Client: The target is Pseudomonas 50S ribosomal protein L9, possibly just one domain of it: DSRAAQLAELEVTITATAGDEGKLFGSIGTHDIADALTASGVEVQKSEVRLPNGTIRNVGEFDVAVHLHAEVEATVRVVVVAA

The starting antibody Fv, numbered sequentially along each chain, is: VH: QVQLVQSGAEVKKPGASVKVSCKASGYTSISPTMNWVRQAPGQGLEWMGLIIINNGIANYAQKLQGRVTMTTDTSTSTAYMELRSLRSDDTAVYYCARPGKRPSVDYWGQGTLVTVSS VL: DIQMTQSPSSLSASVGDRVTITCKASQNIYKALGWYQQKPGKAPKRLIYSGSYLSSGVPSRFSGSGSGTEFTLTISNLQPEDFATYYCQQRWDTQRTFGQGTKLEIK

Structure prediction before any mutation:
């Protein structure tokens, strides 16, 4: 529950290479998000992260699910910006 | 204290375009995104899209793709939403909204009424 | 698009009541849901984010619950200033969608 409260107050920004219309040349996956959250001070494993459609392929603002326990689920705000 | 101040009401004819501005003031740290939401008279809220302030890249609502352009001017802390080829059903109040750096905080502009009538 | 269906469309209640508004999503959105209050002529105000967390400055008589496809906004000890229209919004998909609104009228 401590991690859930921390995640609720957190926004992480991930910089990625994108084209003119915001489509990423690659994608942002669960491991990228877990790494960003851990670097921000909340340790998260990639297996705990859930994404719409599996990966993020555009710049934007995303609410990402983090499955901490069988009955504990949090969301965290992730913003993907172009480099 | 953060404030979002929008441009004044506009009356337009069908086929015209409208550009609504949203100027931010009074903040030191905020989320890099700005959302636009509209509401036709007597109707619910409709998300129009968002823009990443620093690079000017936008994600538009699919329904509006091709008719809407969102831009920013970071030197004046102003975001813009332009809607083209206006129709009478585009009559609505248009809001800008921006999350704070902490997700518990949310900022909204006062709204801009755009009336499309012949 | 993810469709958000609110119920009821409107309701009447008295000061002091507990009222419940439900929002159903057409697919699993985990907890990526917000609740908004809007009074006539005013911008919306977000009450709840991430399913259950109160936004800054929102009285504790407001609470949100639910996960997956079904979510509830509860207002306890209803006050005259709570007369408003309430909207849910899913934020799971990049194509954000709002529910159609629930108008709360005070008897």
């Amino acid at each position: 529950d401590s991690r859930a409260a921390q995640l609720a107050e957190l926004e992480v920004t991930i910089t990625a290479t994108a084209g003119d219309e915001g489509k990423l040349f690659g994608s942002i996956g669960t491991h990228d998000i877990a790494d960003a959250l851990t670097a921000s001070g909340v340790e998260v494993q990639k297996s705990e992260v859930r994404l719409p459609n599996g990966t993020i392929r555009n710049v934007g603002e995303f609410d990402v699910a983090v499955h901490l326990h069988a009955e504990v689920e949090a969301t965290v705000r992730v913003v993907v910006v172009a480099a | 204290q953060v404030q979002l101040v929008q441009s004044g009401a506009e009356v337009k004819k069908p086929g015209a375009s409208v550009k609504v501005s949203c100027k931010a003031s009074g903040y030191t740290s905020i989320s890099p995104t700005m959302n636009w939401v509209r509401q036709a008279p007597g109707q619910g809220l409709e998300w129009m899209g968002l823009i990443i302030i620093n690079n000017g890249i936008a994600n538009y609502a699919q329904k509006l793709q091709g008719r809407v352009t969102m831009t920013t001017d970071t030197s004046t802390s102003t975001a813009y939403m332009e809607l083209r080829s206006l129709r009478s059903d585009d009559t609505a109040v248009y809001y800008c909204a921006r999350p704070g750096k902490r997700p518990s905080v949310d900022y909204w502009g006062q709204g801009t009424l755009v009336t499309v009538s012949s | 698009d993810i469709q958000m269906t609110q119920s009821p469309s409107s309701l009447s209640a008295s000061v002091g009541d507990r009222v419940t508004i439900t929002c159903k999503a057409s697919q699993n959105i985990y907890k990526a849901l917000g609740w908004y209050q809007q009074k006539p002529g005013k911008a919306p105000k977000r009450l709840i984010y991430s399913g259950s967390y109160l936004s800054s400055g929102v009285p504790s008589r407001f609470s949100g619950s639910g996960s997956g496809t079904e979510f509830t906004l509860t207002i306890s000890n209803l006050q005259p200033e709570d007369f408003a229209t309430y909207y849910c919004q899913q934020r799971w998909d990049t194509q954000r969608t709002f529910g159609q609104g629930t108008k709360l009228e005070i008897k």

How does it sit?

Consultant: Every structure and outcome here is a computer prediction, not a measurement. Heavy-chain CDR-H2 rests on target V59 and G60, while CDR-H3 lies against target E9 and R77. Light-chain R91 and R96 form salt bridges in the target's acidic E61 and D63 patch, and light-chain Y30 and W92 flank target A65. This design is our initial reference.

Client: Is heavy-chain P103->R likely to gain or lose affinity?

Consultant: Likely to gain. This CDR-H3 proline packs on target E9, L10 and R77. Arginine keeps those contacts and adds a salt bridge to target D63 and hydrogen bonds to A8, E9 and T75. Its reach and polarity apparently outweigh the like charge of nearby R77. This mutant becomes the reference.

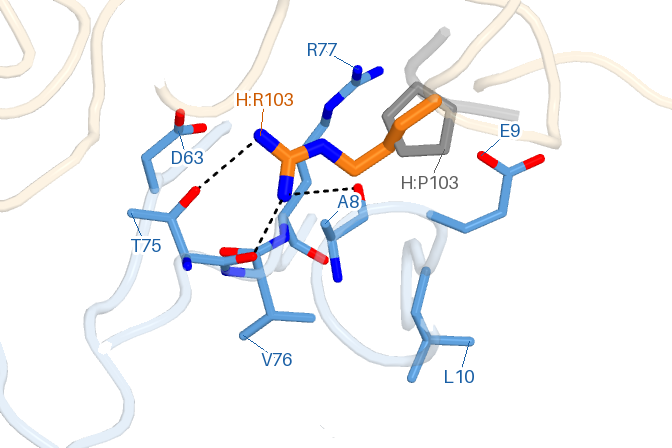
Heavy-chain P103->R near target E9, D63, T75 and R77, with the old side chain gray, the new one orange and target residues blue. The close-ups each come from a single predicted structure, whose polar contacts are dashed; the text goes by what most predictions agree on, which may be fewer bonds.

Client: Briefly, heavy-chain G100->V with light-chain Y49->W, and binding?

Consultant: Predicted to impair it severely. Where glycine only grazes the target, valine makes a backbone hydrogen bond to R77. Tryptophan extends the framework tyrosine's packing from target A8 to E9. But heavy-chain R103 loses its backbone pairing with E9, so either bulkier residue may disturb CDR-H3.

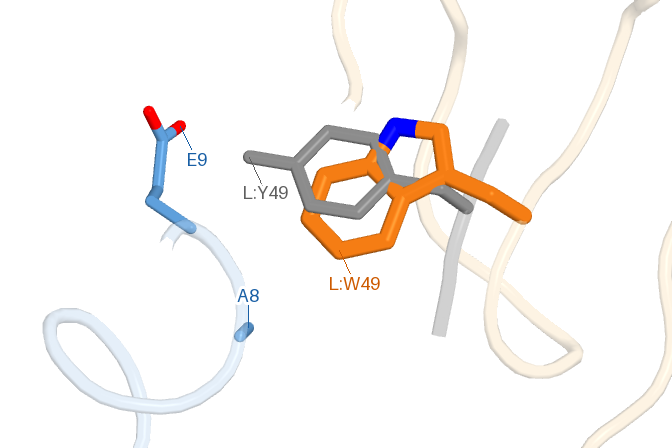
Light-chain Y49->W beside target A8 and E9.

Client: Tighter or looser after light-chain Y30->K and Y49->H?

Consultant: Much looser, by prediction, and in a different pose. Position 30 leaves target A65 and E73 for T13, while position 49 leaves A8 to hydrogen-bond with E61 and R77. One or both tyrosines may help hold the original orientation.

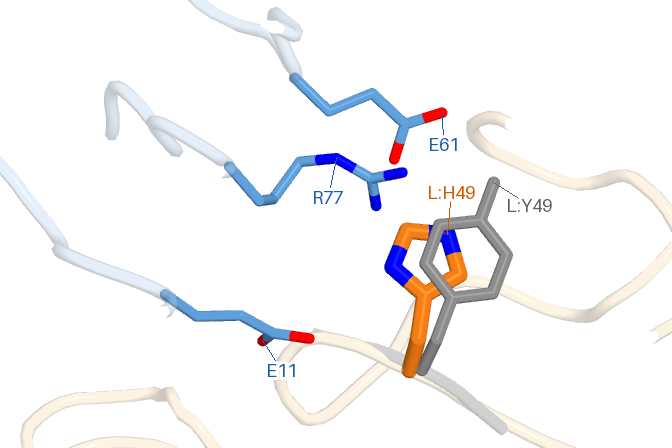
Light-chain Y49->H with target E11, E61 and R77, the reference laid onto the mutant's pose.

Client: Which way do heavy-chain N35->T and light-chain S50->L shift affinity?

Consultant: Sharply downward, in the prediction. The asparagine lies at the edge of target E61, and the serine hydrogen-bonds to target T75, which leucine's side chain cannot do. No reliable pose emerges, so the cause stays uncertain.

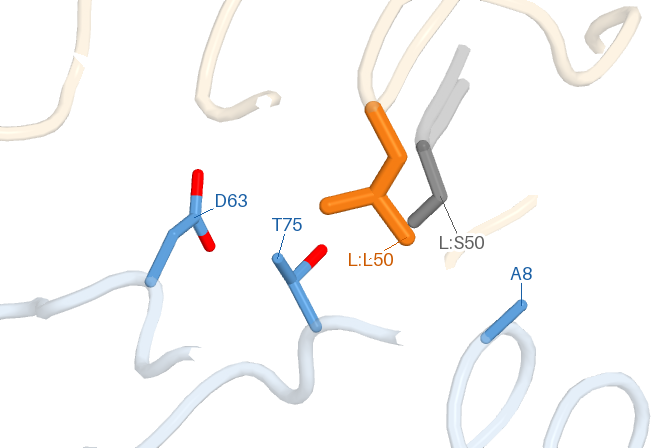
Light-chain S50->L near target A8, D63 and T75.

Client: Is heavy-chain N35->Q with light-chain Y49->R an improvement or a regression?

Consultant: A large predicted regression, again without a trustworthy pose. Glutamine lengthens the side chain beside target E61, and arginine replaces the ring on target A8 with a flexible charge. Either could be responsible.

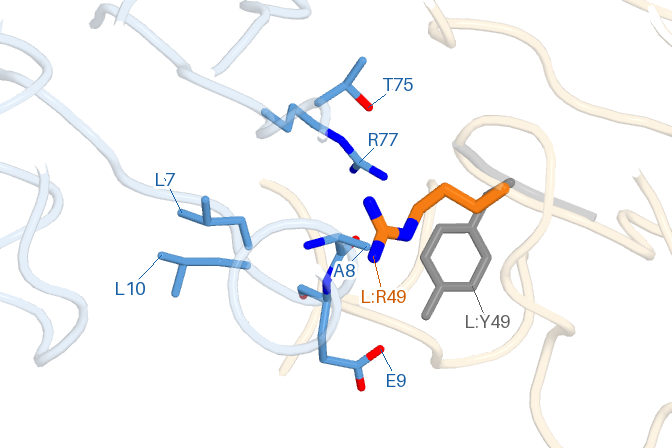
Light-chain Y49->R near target A8, E9 and R77, the mutant laid onto the reference's pose.

Client: Should I expect heavy-chain I57->L with light-chain Y30->L to leave binding intact?

Consultant: Expect a change for the worse. In CDR-H2, leucine keeps target V59 but trades G22 for D20. In CDR-L1, leucine touches target P52 instead of the tyrosine's A65 and E73. Heavy-chain R103 also loses its salt bridge to target D63. Those losses may outweigh the new contacts.

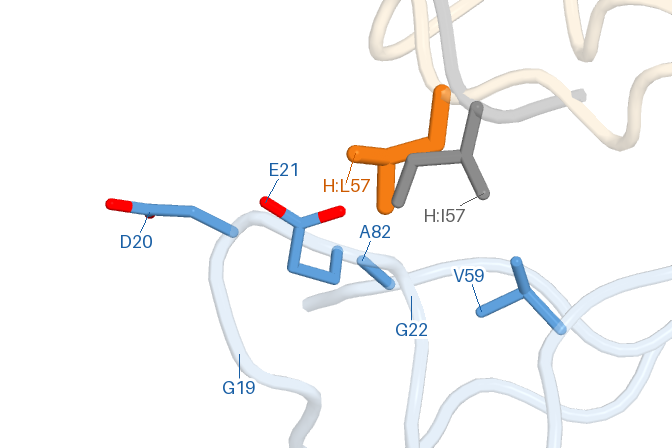
Heavy-chain I57->L near target D20, G22 and V59.

Client: Would heavy-chain I52->L with light-chain R96->T gain or lose affinity?

Consultant: Likely gain. Leucine stays on target V59 and V81, exchanging G60 for A82. Threonine gives up the arginine's salt bridge and hydrogen bond to target E61, but heavy-chain N35 now hydrogen-bonds there, and heavy-chain L50 packs on G60. The hydrophobic patch may fit better, though neither replacement can take sole credit. Both enter the reference.

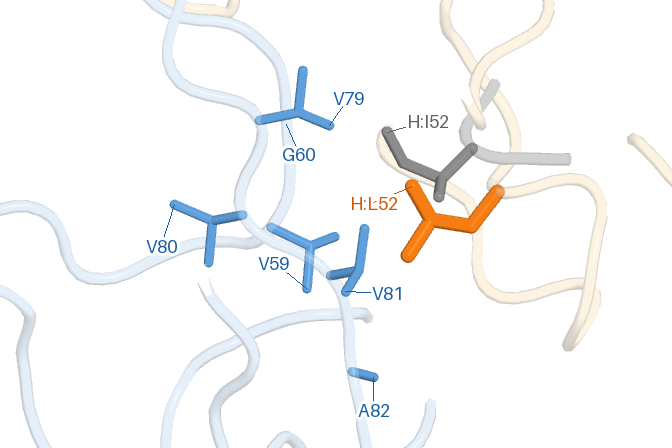
Heavy-chain I52->L among target V59, G60, V81 and A82.

Client: And the effect of heavy-chain R103->L with light-chain S50->T?

Consultant: Binding is predicted to suffer badly. Leucine still packs on target E9 and R77, but loses the arginine's hydrogen bonds and its salt bridge to D63. Threonine merely packs on target T75, where serine hydrogen-bonds. Both swap polar links for simple packing, which probably suits this surface poorly.

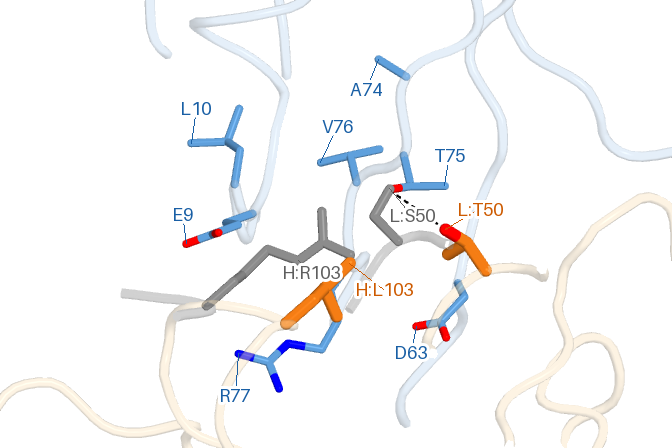
Heavy-chain R103->L and light-chain S50->T near target E9, D63, T75 and R77.

Client: Tighter or looser with heavy-chain L50->F and R103->N?

Consultant: Far looser, as modelled. Phenylalanine shifts from the leucine's target G60 and E61 to V59 and G60, and light-chain T94 loses a hydrogen bond to E61's backbone. Asparagine only brushes target E9, seemingly too short to stand in for arginine. Either change could be costly.

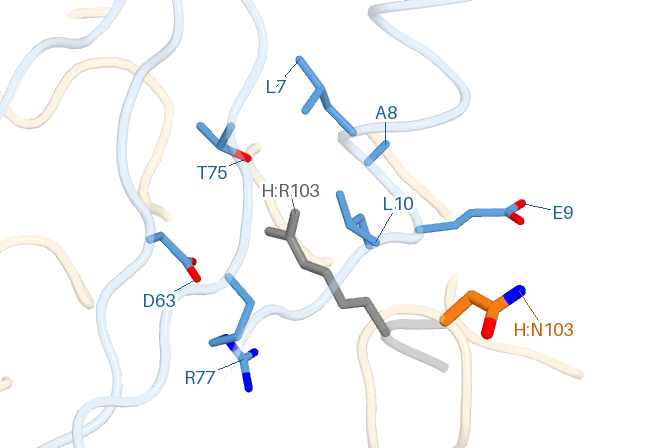
Heavy-chain R103->N near target A8, E9, D63 and T75.

Client: Where does affinity go with heavy-chain R102->G and V105->G?

Consultant: Upward, in the prediction. Position 102 loses its salt bridge to target E9, and position 105 has no lasting contact before or after. Heavy-chain R103 also lets go of target L7 and A8. However, light-chain Y30 gains target P52, W92 hydrogen-bonds to target N53, and T94 pairs with target E61's backbone. A more flexible CDR-H3 may let the light chain settle. This mutant is now the reference.

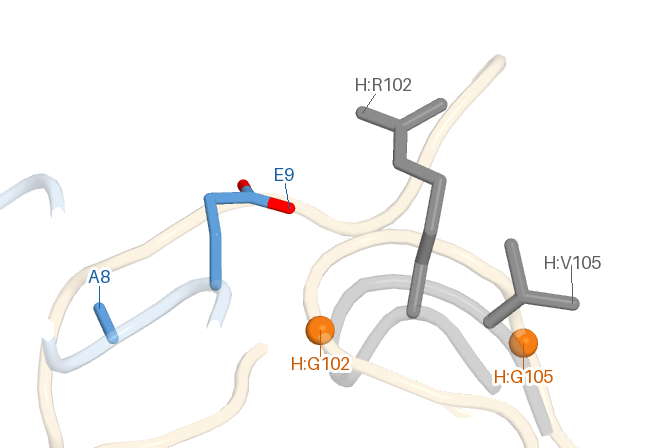
Heavy-chain R102->G and V105->G beside target A8 and E9.

Client: Heavy-chain L50->H with light-chain R91->K: improvement or regression?

Consultant: A steep predicted regression, with no dependable pose. Histidine puts a polar ring where leucine packs on target G60 and E61. Lysine keeps the charge but may not reproduce the arginine's packing and salt bridge at target D63. Their effects cannot be separated.

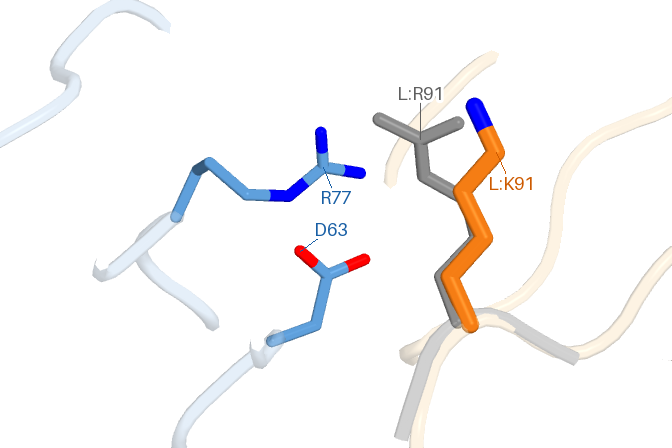
Light-chain R91->K near target D63 and R77.

Client: Would heavy-chain N35->D leave binding intact or change it?

Consultant: Expect it to become much worse. Asparagine sits just beside target E61, whereas aspartate makes no stable contact, and heavy-chain L50 loses E61 too. Charge repulsion is plausible. The threonine and glutamine mutants also fare badly, albeit with other replacements, so asparagine's shape may matter as well.

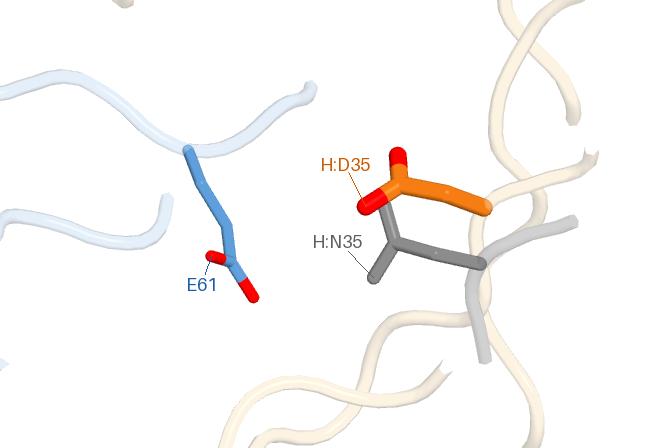
Heavy-chain N35->D beside target E61.

Client: Is heavy-chain L50->K a likely gain or loss?

Consultant: Likely a heavy loss, and no convincing pose emerges. Lysine might seem to suit target E61, but it replaces leucine's compact packing there and on G60. Together with the phenylalanine and histidine mutants, this suggests a snug aliphatic site.

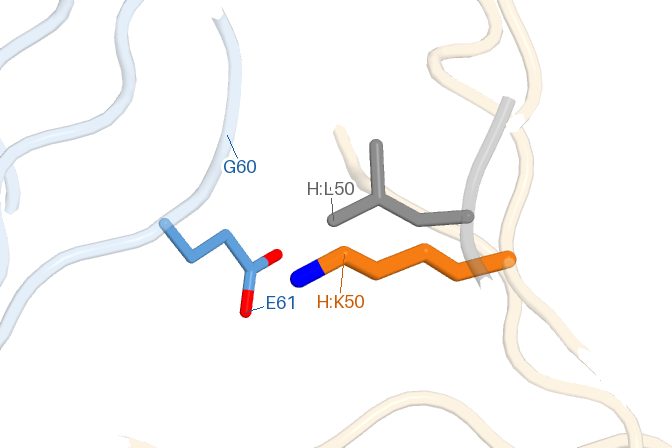
Heavy-chain L50->K near target G60 and E61.

Client: In short, what does heavy-chain L52->F do to binding?

Consultant: It is predicted to impair it. The ring keeps target V59 and V81 and adds G60, V79 and V80, but leaves A82. Meanwhile heavy-chain P32 loses V79 and heavy-chain L50 loses G60. The extra bulk seems to displace its neighbours.

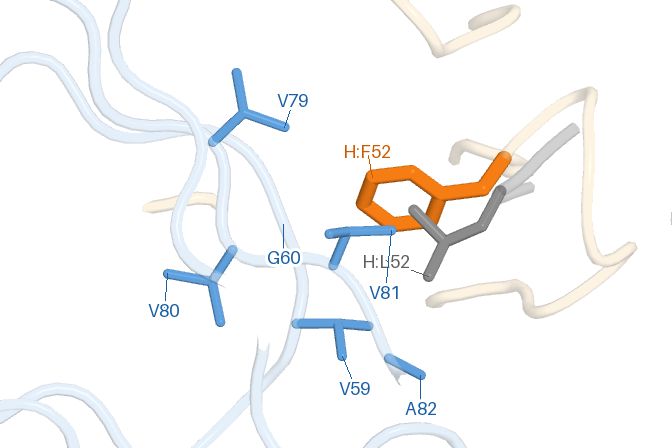
Heavy-chain L52->F among target V59, G60, V79, V81 and A82.

Client: Tighter or looser after heavy-chain R103->K and light-chain D93->E?

Consultant: Neither, really; predicted binding is about the same. In this reference the arginine packs on target E9 and makes a backbone hydrogen bond to it, and lysine does both. Either acid at light-chain 93 only skims target E61 and F62. The reference stays.

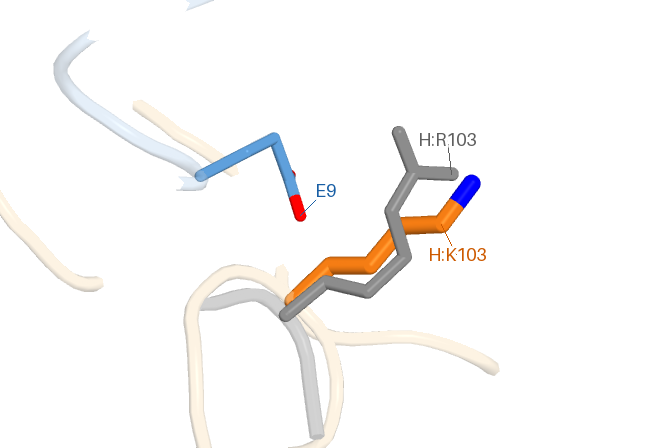
Heavy-chain R103->K beside target E9.

Client: Which design is best overall?

Consultant: The one carrying heavy-chain I52->L, R102->G, P103->R and V105->G with light-chain R96->T. It is predicted to bind far better than the start, with a confidently modelled interface: VH: QVQLVQSGAEVKKPGASVKVSCKASGYTSISPTMNWVRQAPGQGLEWMGLILINNGIANYAQKLQGRVTMTTDTSTSTAYMELRSLRSDDTAVYYCARPGKGRSGDYWGQGTLVTVSS VL: DIQMTQSPSSLSASVGDRVTITCKASQNIYKALGWYQQKPGKAPKRLIYSGSYLSSGVPSRFSGSGSGTEFTLTISNLQPEDFATYYCQQRWDTQTTFGQGTKLEIK

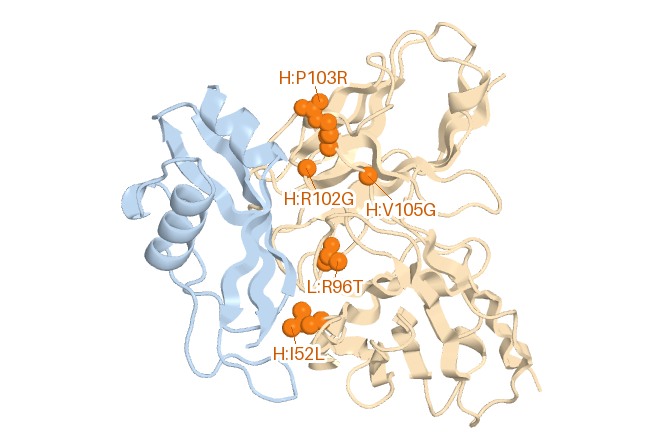
The final complex, with the target pale blue, the binder pale orange and side chains differing from the start as orange spheres.

Client: So what does this target want from a binder?

Consultant: The predictions favor leucines at heavy-chain 50 and 52, covering target V59 to E61, V81 and A82. They favor a long, basic residue at heavy-chain 103 against target E9, paired glycines at heavy-chain 102 and 105, and asparagine at heavy-chain 35 beside target E61.

On the light chain, they favor keeping Y49 on target A8, Y30 around target P52, A65 and E73, S50 bonded to target T75, and R91 on target D63, though that evidence comes from paired replacements. Light-chain W92 and T94 also carry contacts but are never varied.

Avoid an acid at heavy-chain 35, lysine at heavy-chain 50, and an aromatic ring at heavy-chain 52 and probably 50. Salt bridges need not all be kept: those from heavy-chain 102 and light-chain 96 disappear in mutants predicted to bind better.